Client: The target is an Asp23/Gls24 family envelope stress response protein from Nocardia, with this sequence: MTSTVSAIAPPTAPPPVPAAEIDADSVRQVVIDAAREITGVARDVSAQAKLSRGTATLSLRLPIHYPMPIWQVTTVCRDHVLRRMRERVGIPVRRLTIDVAGLPRGVR

The starting minibinder is: SIEEFLRRLAKALAEGKDGRLILEEEDGRLRFYVSYDGRKYEISEEDRDRIEAEKLEIIEELLQ

Consultant: All structures and binding effects discussed here are inferred by computation, not observed.

Client: Could E to Q at position 24, E to K at 25 and E to K at 52 boost the binder's affinity?

Consultant: No, predicted binding falls sharply, and no reliable complex emerges. The binder's E24 lies against the target's R95, E25 forms a salt bridge with R78, and E52 rests on P69 and W71. A lysine facing R78 plausibly brings repulsion, though any of the three could contribute.

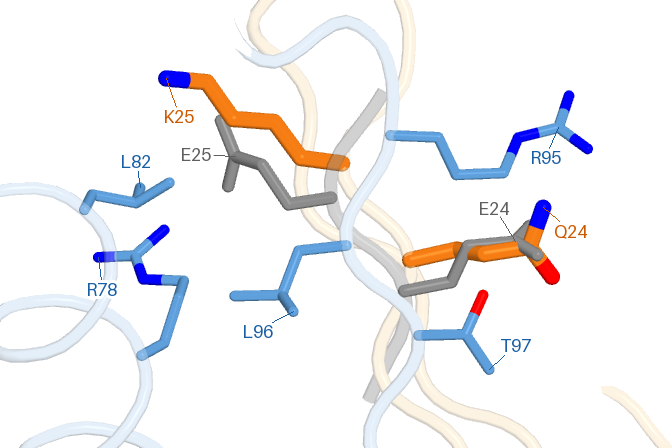
E to K at 25 and E to Q at 24 near the target's R78 and R95, with old side chains gray, new ones orange and target residues blue. Throughout, dashed lines are the polar contacts of just the one model drawn; the discussion ignores those that don't recur across predictions.

Client: Tell me whether E to D at position 25, E to K at 45 and L to A at 63 leave the binder holding the target better or worse.

Consultant: Better, by prediction, so this becomes the working design. On the binder's first strand, D25 keeps the salt bridge to the target's R78 and the backbone bond to L96, and now also nestles against R78. The shorter acid may fit more snugly. Positions 45 and 63 make no lasting target contact, but their effects are not separated out.

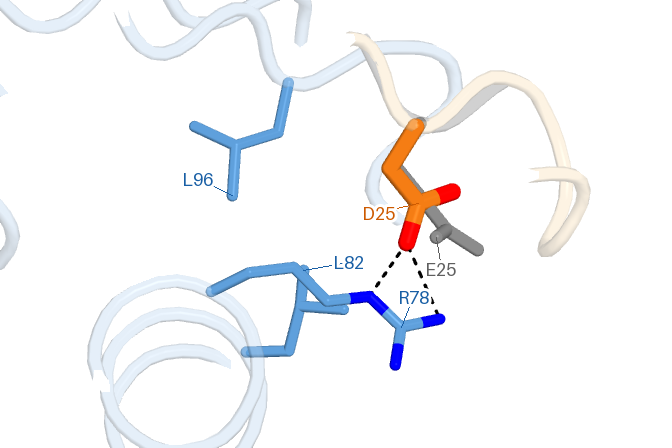
E to D at 25, with the target's R78, L82 and L96.

Client: Would a design with E to D at position 3, L to M at 13 and L to S at 21 bind less well than the working design?

Consultant: No, it is expected to bind about as well, and the working design stays. Position 3 is off the interface, and M13 gives up leucine's contacts with the target's A101 and L103. S21 loses the target's I70 but still touches W71 and keeps its backbone bond to V100, which may matter more than its side chain.

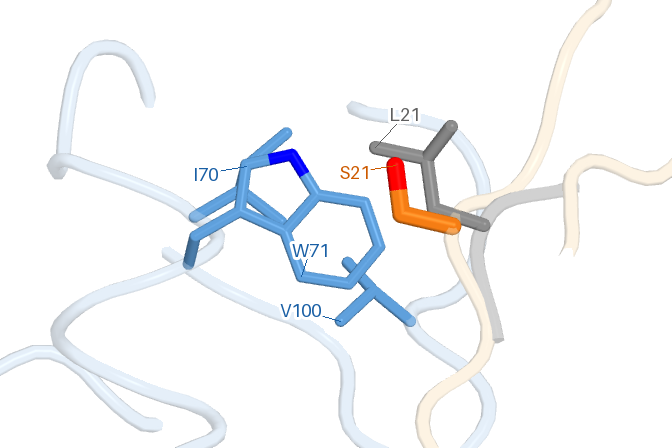
L to S at 21, with the target's I70, W71 and V100.

Client: Could L to S at position 23, E to D at 26 and I to F at 59 strengthen binding?

Consultant: Yes, the predictions favor it, and all three carry forward. S23 trades leucine's packing on the target's T74 and R78 for a hydrogen bond to R78, keeping its backbone bond to I98. A small hydroxyl may suit that polar spot. D26 retains the salt bridge to the target's R95, and F59, in the second helix, still meets Y66 and P67. None can be credited alone.

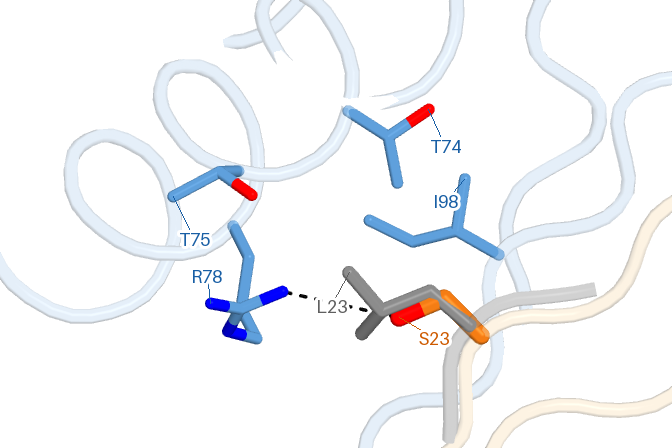
L to S at 23, with the target's T74, R78 and I98.

Client: Tell me how S to E at position 23, D to E at 25 and F to V at 59 compare with the working design.

Consultant: Worse, as modelled. Both glutamates form salt bridges with the target's R78, so added charge pairing is no guarantee. V59 still touches the target's Y66 and P67 but loses the backbone hydrogen bond to Y66, and the binder's L13 and K55 leave L103. Those losses may outweigh the gains.

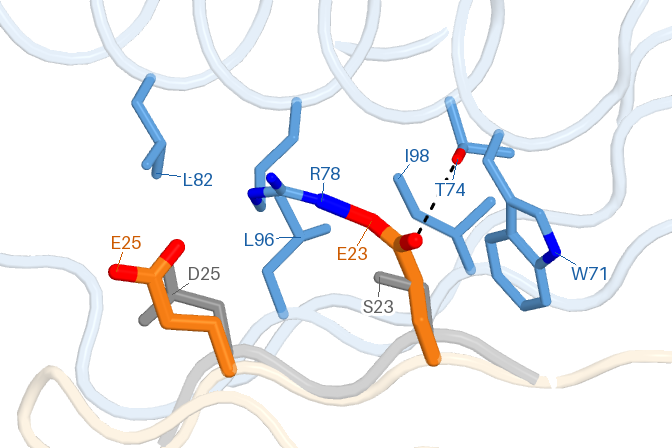
S to E at 23 and D to E at 25, with the target's W71, T74 and R78.

Client: Would E to P at position 24 with R to M at 48 bind less well?

Consultant: Yes, far less well by prediction, with no dependable binding arrangement. Proline could distort the binder's strand where E24 meets the target's R95. Methionine replaces the second helix's R48, which lies against the target's W71 and hydrogen-bonds to it. Either might be responsible.

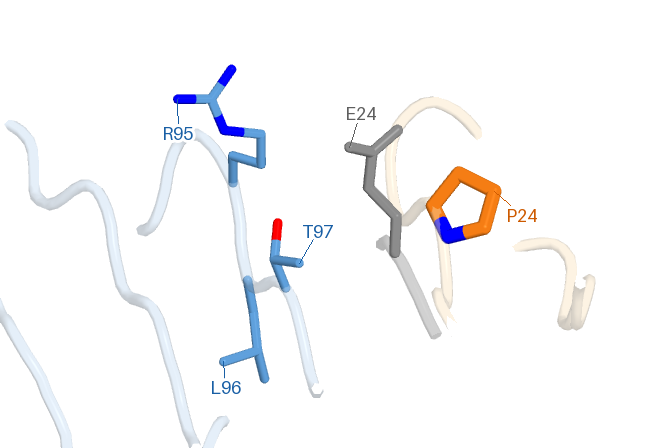
E to P at 24, with the target's R95, L96 and T97.

Client: Could L to Y at position 21 and I to L at 58 raise affinity?

Consultant: No, they likely cut it sharply. The binder's L21 fits against the target's I70 and W71 and bonds to V100's backbone. Y21 loses all that and only grazes I98 and D99, suggesting the ring is too bulky. Position 58 just brushes the target's Y66 either way.

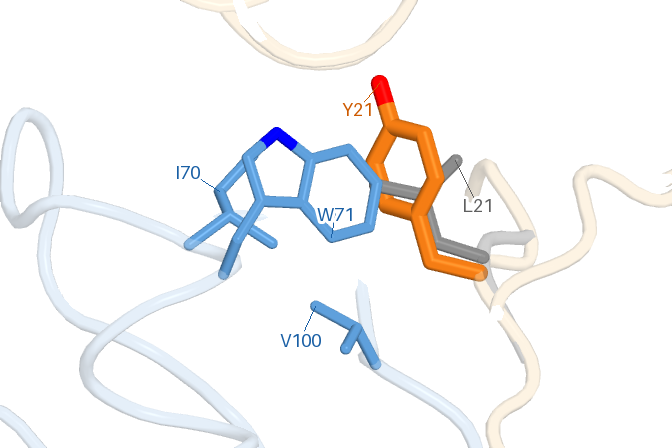
L to Y at 21, with the target's I70, W71 and V100.

Client: Tell me whether I to M at position 43 and I to L at 51 help or hurt.

Consultant: They are predicted to hurt. M43, in a loop, keeps contact with the target's W71, and L51 touches that ring more fully than isoleucine does. Meanwhile the binder's L21 loses the target's I70, and D27 its backbone bond to R94. Repacking around W71 may unsettle the strand, but the contacts leave the cause unclear.

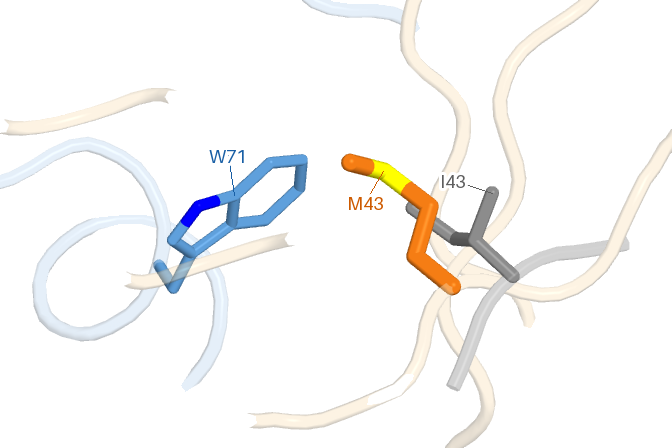
I to M at 43, with the target's W71.

Client: Would D to Q at position 26 with K to E at 55 bind less well?

Consultant: Yes, much less well, in the model. Q26 has only a hydrogen bond to the target's R95 in place of a salt bridge. The binder's K55 reaches the target's Y66, P67, I70 and L103 and donates hydrogen bonds to the backbone of P67 and M68. Glutamate cannot donate like that, and it moves toward I70, W71 and Q72, apparently displacing the helix.

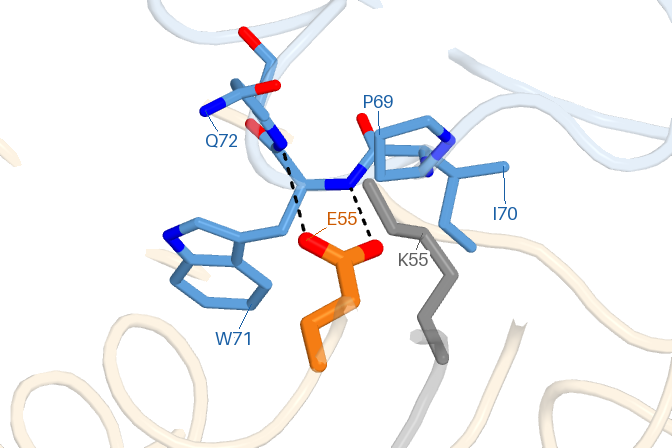
K to E at 55 near the target's I70, W71 and Q72, with the old binder laid onto the new pose.

Client: Could R to F at position 20, L to R at 21 and R to H at 48 improve binding?

Consultant: No, computed binding drops steeply, leaving no trustworthy complex. The binder's R20 touches the target's A101, L21 sits on I70 and W71, and R48 holds W71. A long, charged residue seems ill suited to leucine's hydrophobic site, and histidine lacks arginine's reach.

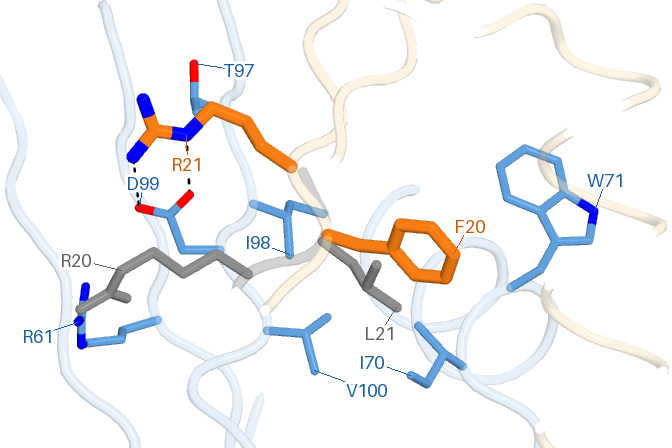
L to R at 21 and R to F at 20, with the target's I70, W71, D99 and V100.

Client: Tell me whether A to S at position 14 and D to I at 25 tighten or loosen the binder's hold on the target.

Consultant: They loosen it, according to the predictions. In the first helix, A14 touches the target's Y66, whereas S14 merely skims L103 and R105. I25 keeps its backbone bond to the target's L96 and lies against L96 and R78, but offers the arginine no negative charge. Both changes could cost something.

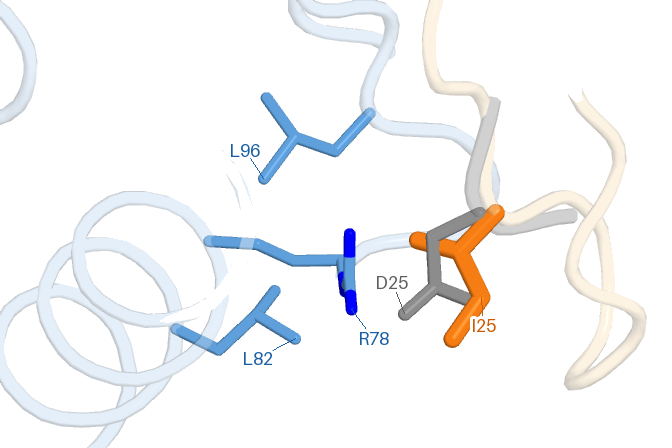
D to I at 25, with the target's R78, L82 and L96.

Client: Would a design with R to E at position 20, E to D at 24 and E to Y at 52 bind less well?

Consultant: Yes, it is expected to be far weaker, and the model cannot place it with confidence. The binder's R20 and E24 touch the target's A101 and R95. E52 fits against P69, I70 and W71 and hydrogen-bonds to I70's backbone, a role tyrosine may be too large to fill. The causes cannot be separated.

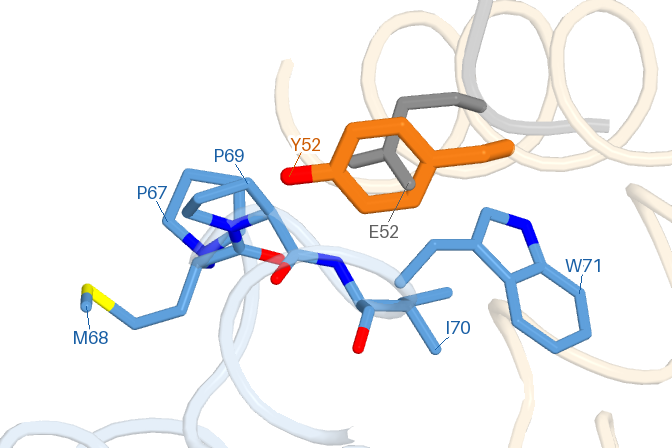
E to Y at 52 near the target's P69, I70 and W71, with the variant laid onto the earlier design's pose.

Client: Could I to E at position 22, L to F at 30 and I to V at 51 boost affinity?

Consultant: No, they likely reduce it greatly. F30, on the second strand, extends its contact from the target's R78 to T74 and T75, and V51 meets W71. But E22 puts a negative charge beside the target's D99, where isoleucine makes only light contact. Repulsion is a plausible cause, as is crowding by the new ring.

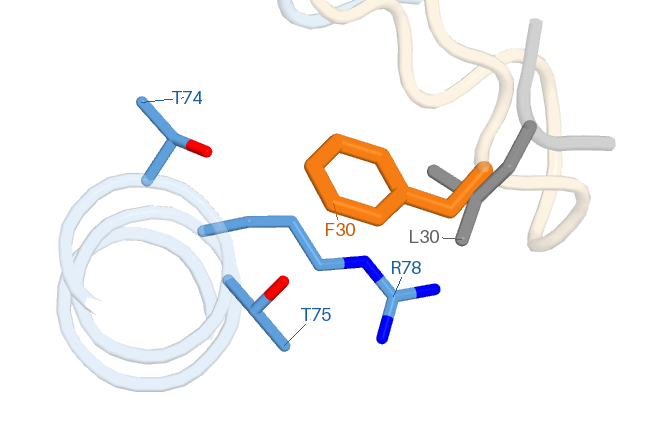
L to F at 30, with the target's T74, T75 and R78.

Client: Tell me how S to P at position 23, R to A at 48 and I to V at 58 fare.

Consultant: Far worse, by prediction, with no credible docked structure. The binder's S23 bonds to the target's R78 and I98, and proline has neither its hydroxyl nor its backbone NH. Alanine removes the side chain that R48 lays against the target's W71. Position 58, which hardly reaches the target's Y66, seems less likely to matter.

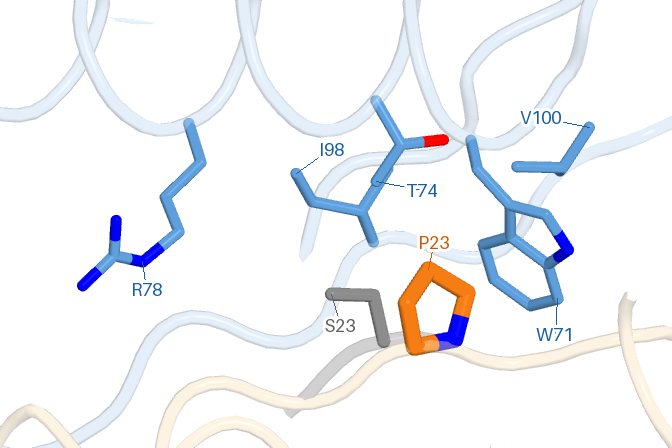
S to P at 23, with the target's T74, R78 and I98.

Client: Would L to G at position 21, E to L at 24 and F to M at 59 bind less well?

Consultant: Yes, predicted binding is much weaker, and the binder shifts. G21 loses the target's I70, W71 and V100, L24 leaves R95, and S23's backbone bond to I98 disappears. M59 still touches the target's Y66 and P67. Flexible glycine may loosen the strand pairing.

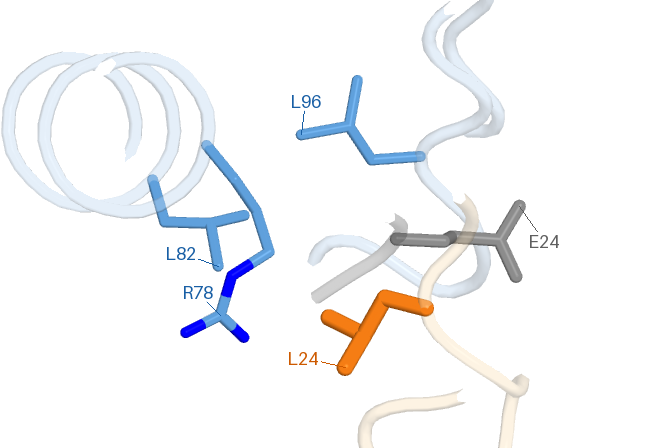
E to L at 24 near the target's R78 and L96, with the old binder laid onto the new pose.

Client: Could A to I at position 10 and L to E at 56 strengthen binding?

Consultant: Yes, they likely do, and this becomes the working design. The binder's L56 scarcely reaches the target's P67, while E56 lies against Y66 and hydrogen-bonds to it, as suits a carboxylate beside tyrosine. The binder's L13 and K17 also gain backbone bonds to the target's L103 and G102. I10 has no stable target contact but might help indirectly.

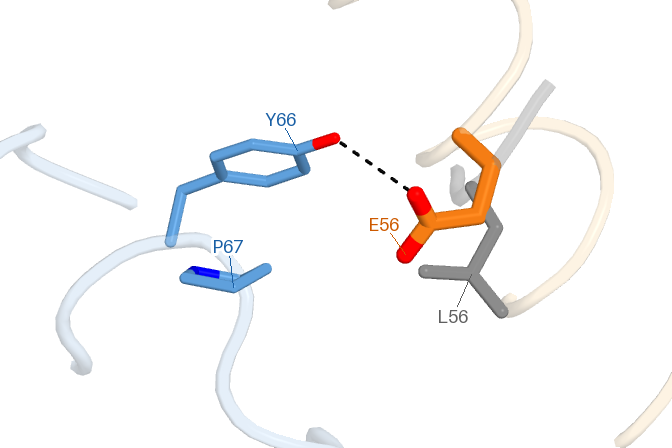
L to E at 56, with the target's Y66 and P67.

Client: Tell me whether a design with D to Q at position 25, I to A at 43 and E to Y at 52 binds better or worse than the working design.

Consultant: Much worse, as computed. Q25 keeps its backbone bond to the target's L96 but loses the salt bridge to R78. A43 no longer reaches the target's W71, and Y52 retains only P69, giving up glutamate's hydrogen bonds to the backbone of I70 and W71. Two anchoring regions seem to weaken together.

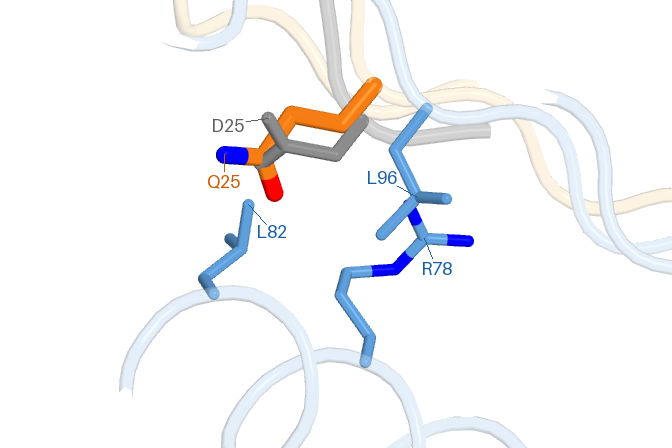
D to Q at 25, with the target's R78, L82 and L96.

Client: Would L to S at position 21 with R to M at 48 bind less well?

Consultant: Yes, far less well in the predictions, and no convincing complex forms. Both original residues touch the target's W71, and L21 also meets I70 and V100. Serine at 21 is tolerated in an earlier design, whereas every design replacing R48 lacks a reliable complex. That implicates R48, though it is never changed alone.

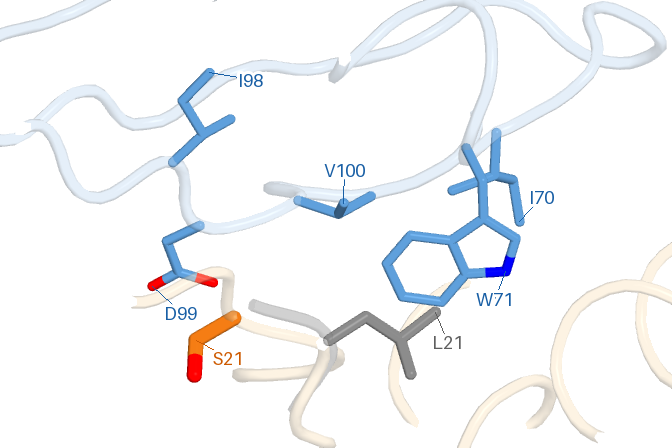
L to S at 21 near the target's I70, W71 and V100, with the variant laid onto the earlier design's pose.

Client: Could G to K at position 19, S to K at 23 and F to I at 59 raise affinity?

Consultant: No, they likely lower it greatly. K19 loses glycine's backbone hydrogen bond to the target's D99. K23 loses T74 and the bond to I98, which the binder's I22 takes over, suggesting the strand slips out of register. I59 keeps the target's Y66 but lets go of L103 and R105.

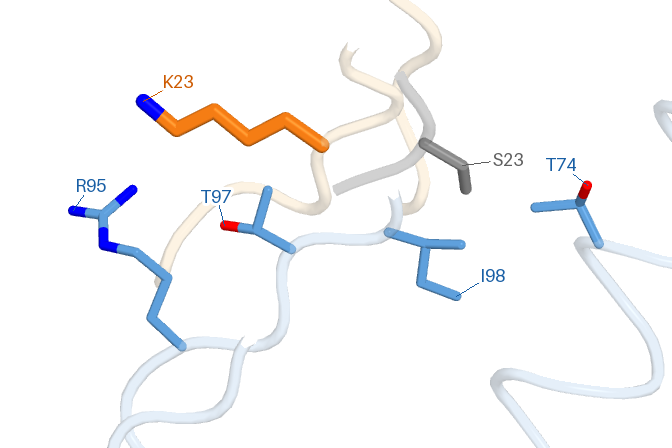
S to K at 23, with the target's T74, R95, T97 and I98.

Client: Which design is best overall?

Consultant: The one combining A to I at position 10, L to S at 23, E to D at 25 and 26, E to K at 45, L to E at 56, I to F at 59 and L to A at 63. It has a confidently modelled interface and is predicted to bind far better than the start: SIEEFLRRLIKALAEGKDGRLISEDDDGRLRFYVSYDGRKYEISKEDRDRIEAEKEEIFEELAQ

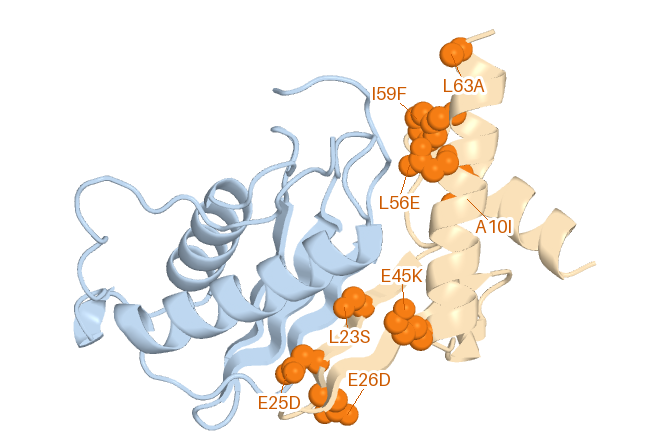
The final complex, with the target pale blue, the binder pale orange and side chains that differ from the start as orange spheres.

Client: What does this target want from a binder?

Consultant: The predictions favor a strand whose positions 21, 23, 25 and 27 pair with the backbone of the target's V100, I98, L96 and R94. They prefer leucine at 21, small polar serine at 23, and acids at 24 to 26 near the target's R78 and R95, particularly aspartate at 25.

They also favor surrounding the target's W71 with the binder's hydrophobic L21, F32, I43 and I51, plus R48 and E52. Around the target's Y66, they prefer a lysine at 55 to bond to the loop's backbone, glutamate at 56 and an aromatic ring at 59.

They disfavor proline or glycine in the pairing strand, large residues at 21, tyrosine at 52, lysine near the target's R78, an acid at 22 beside its D99, and replacing the binder's R48 or K55. Because substitutions are tested in groups, each preference remains an inference.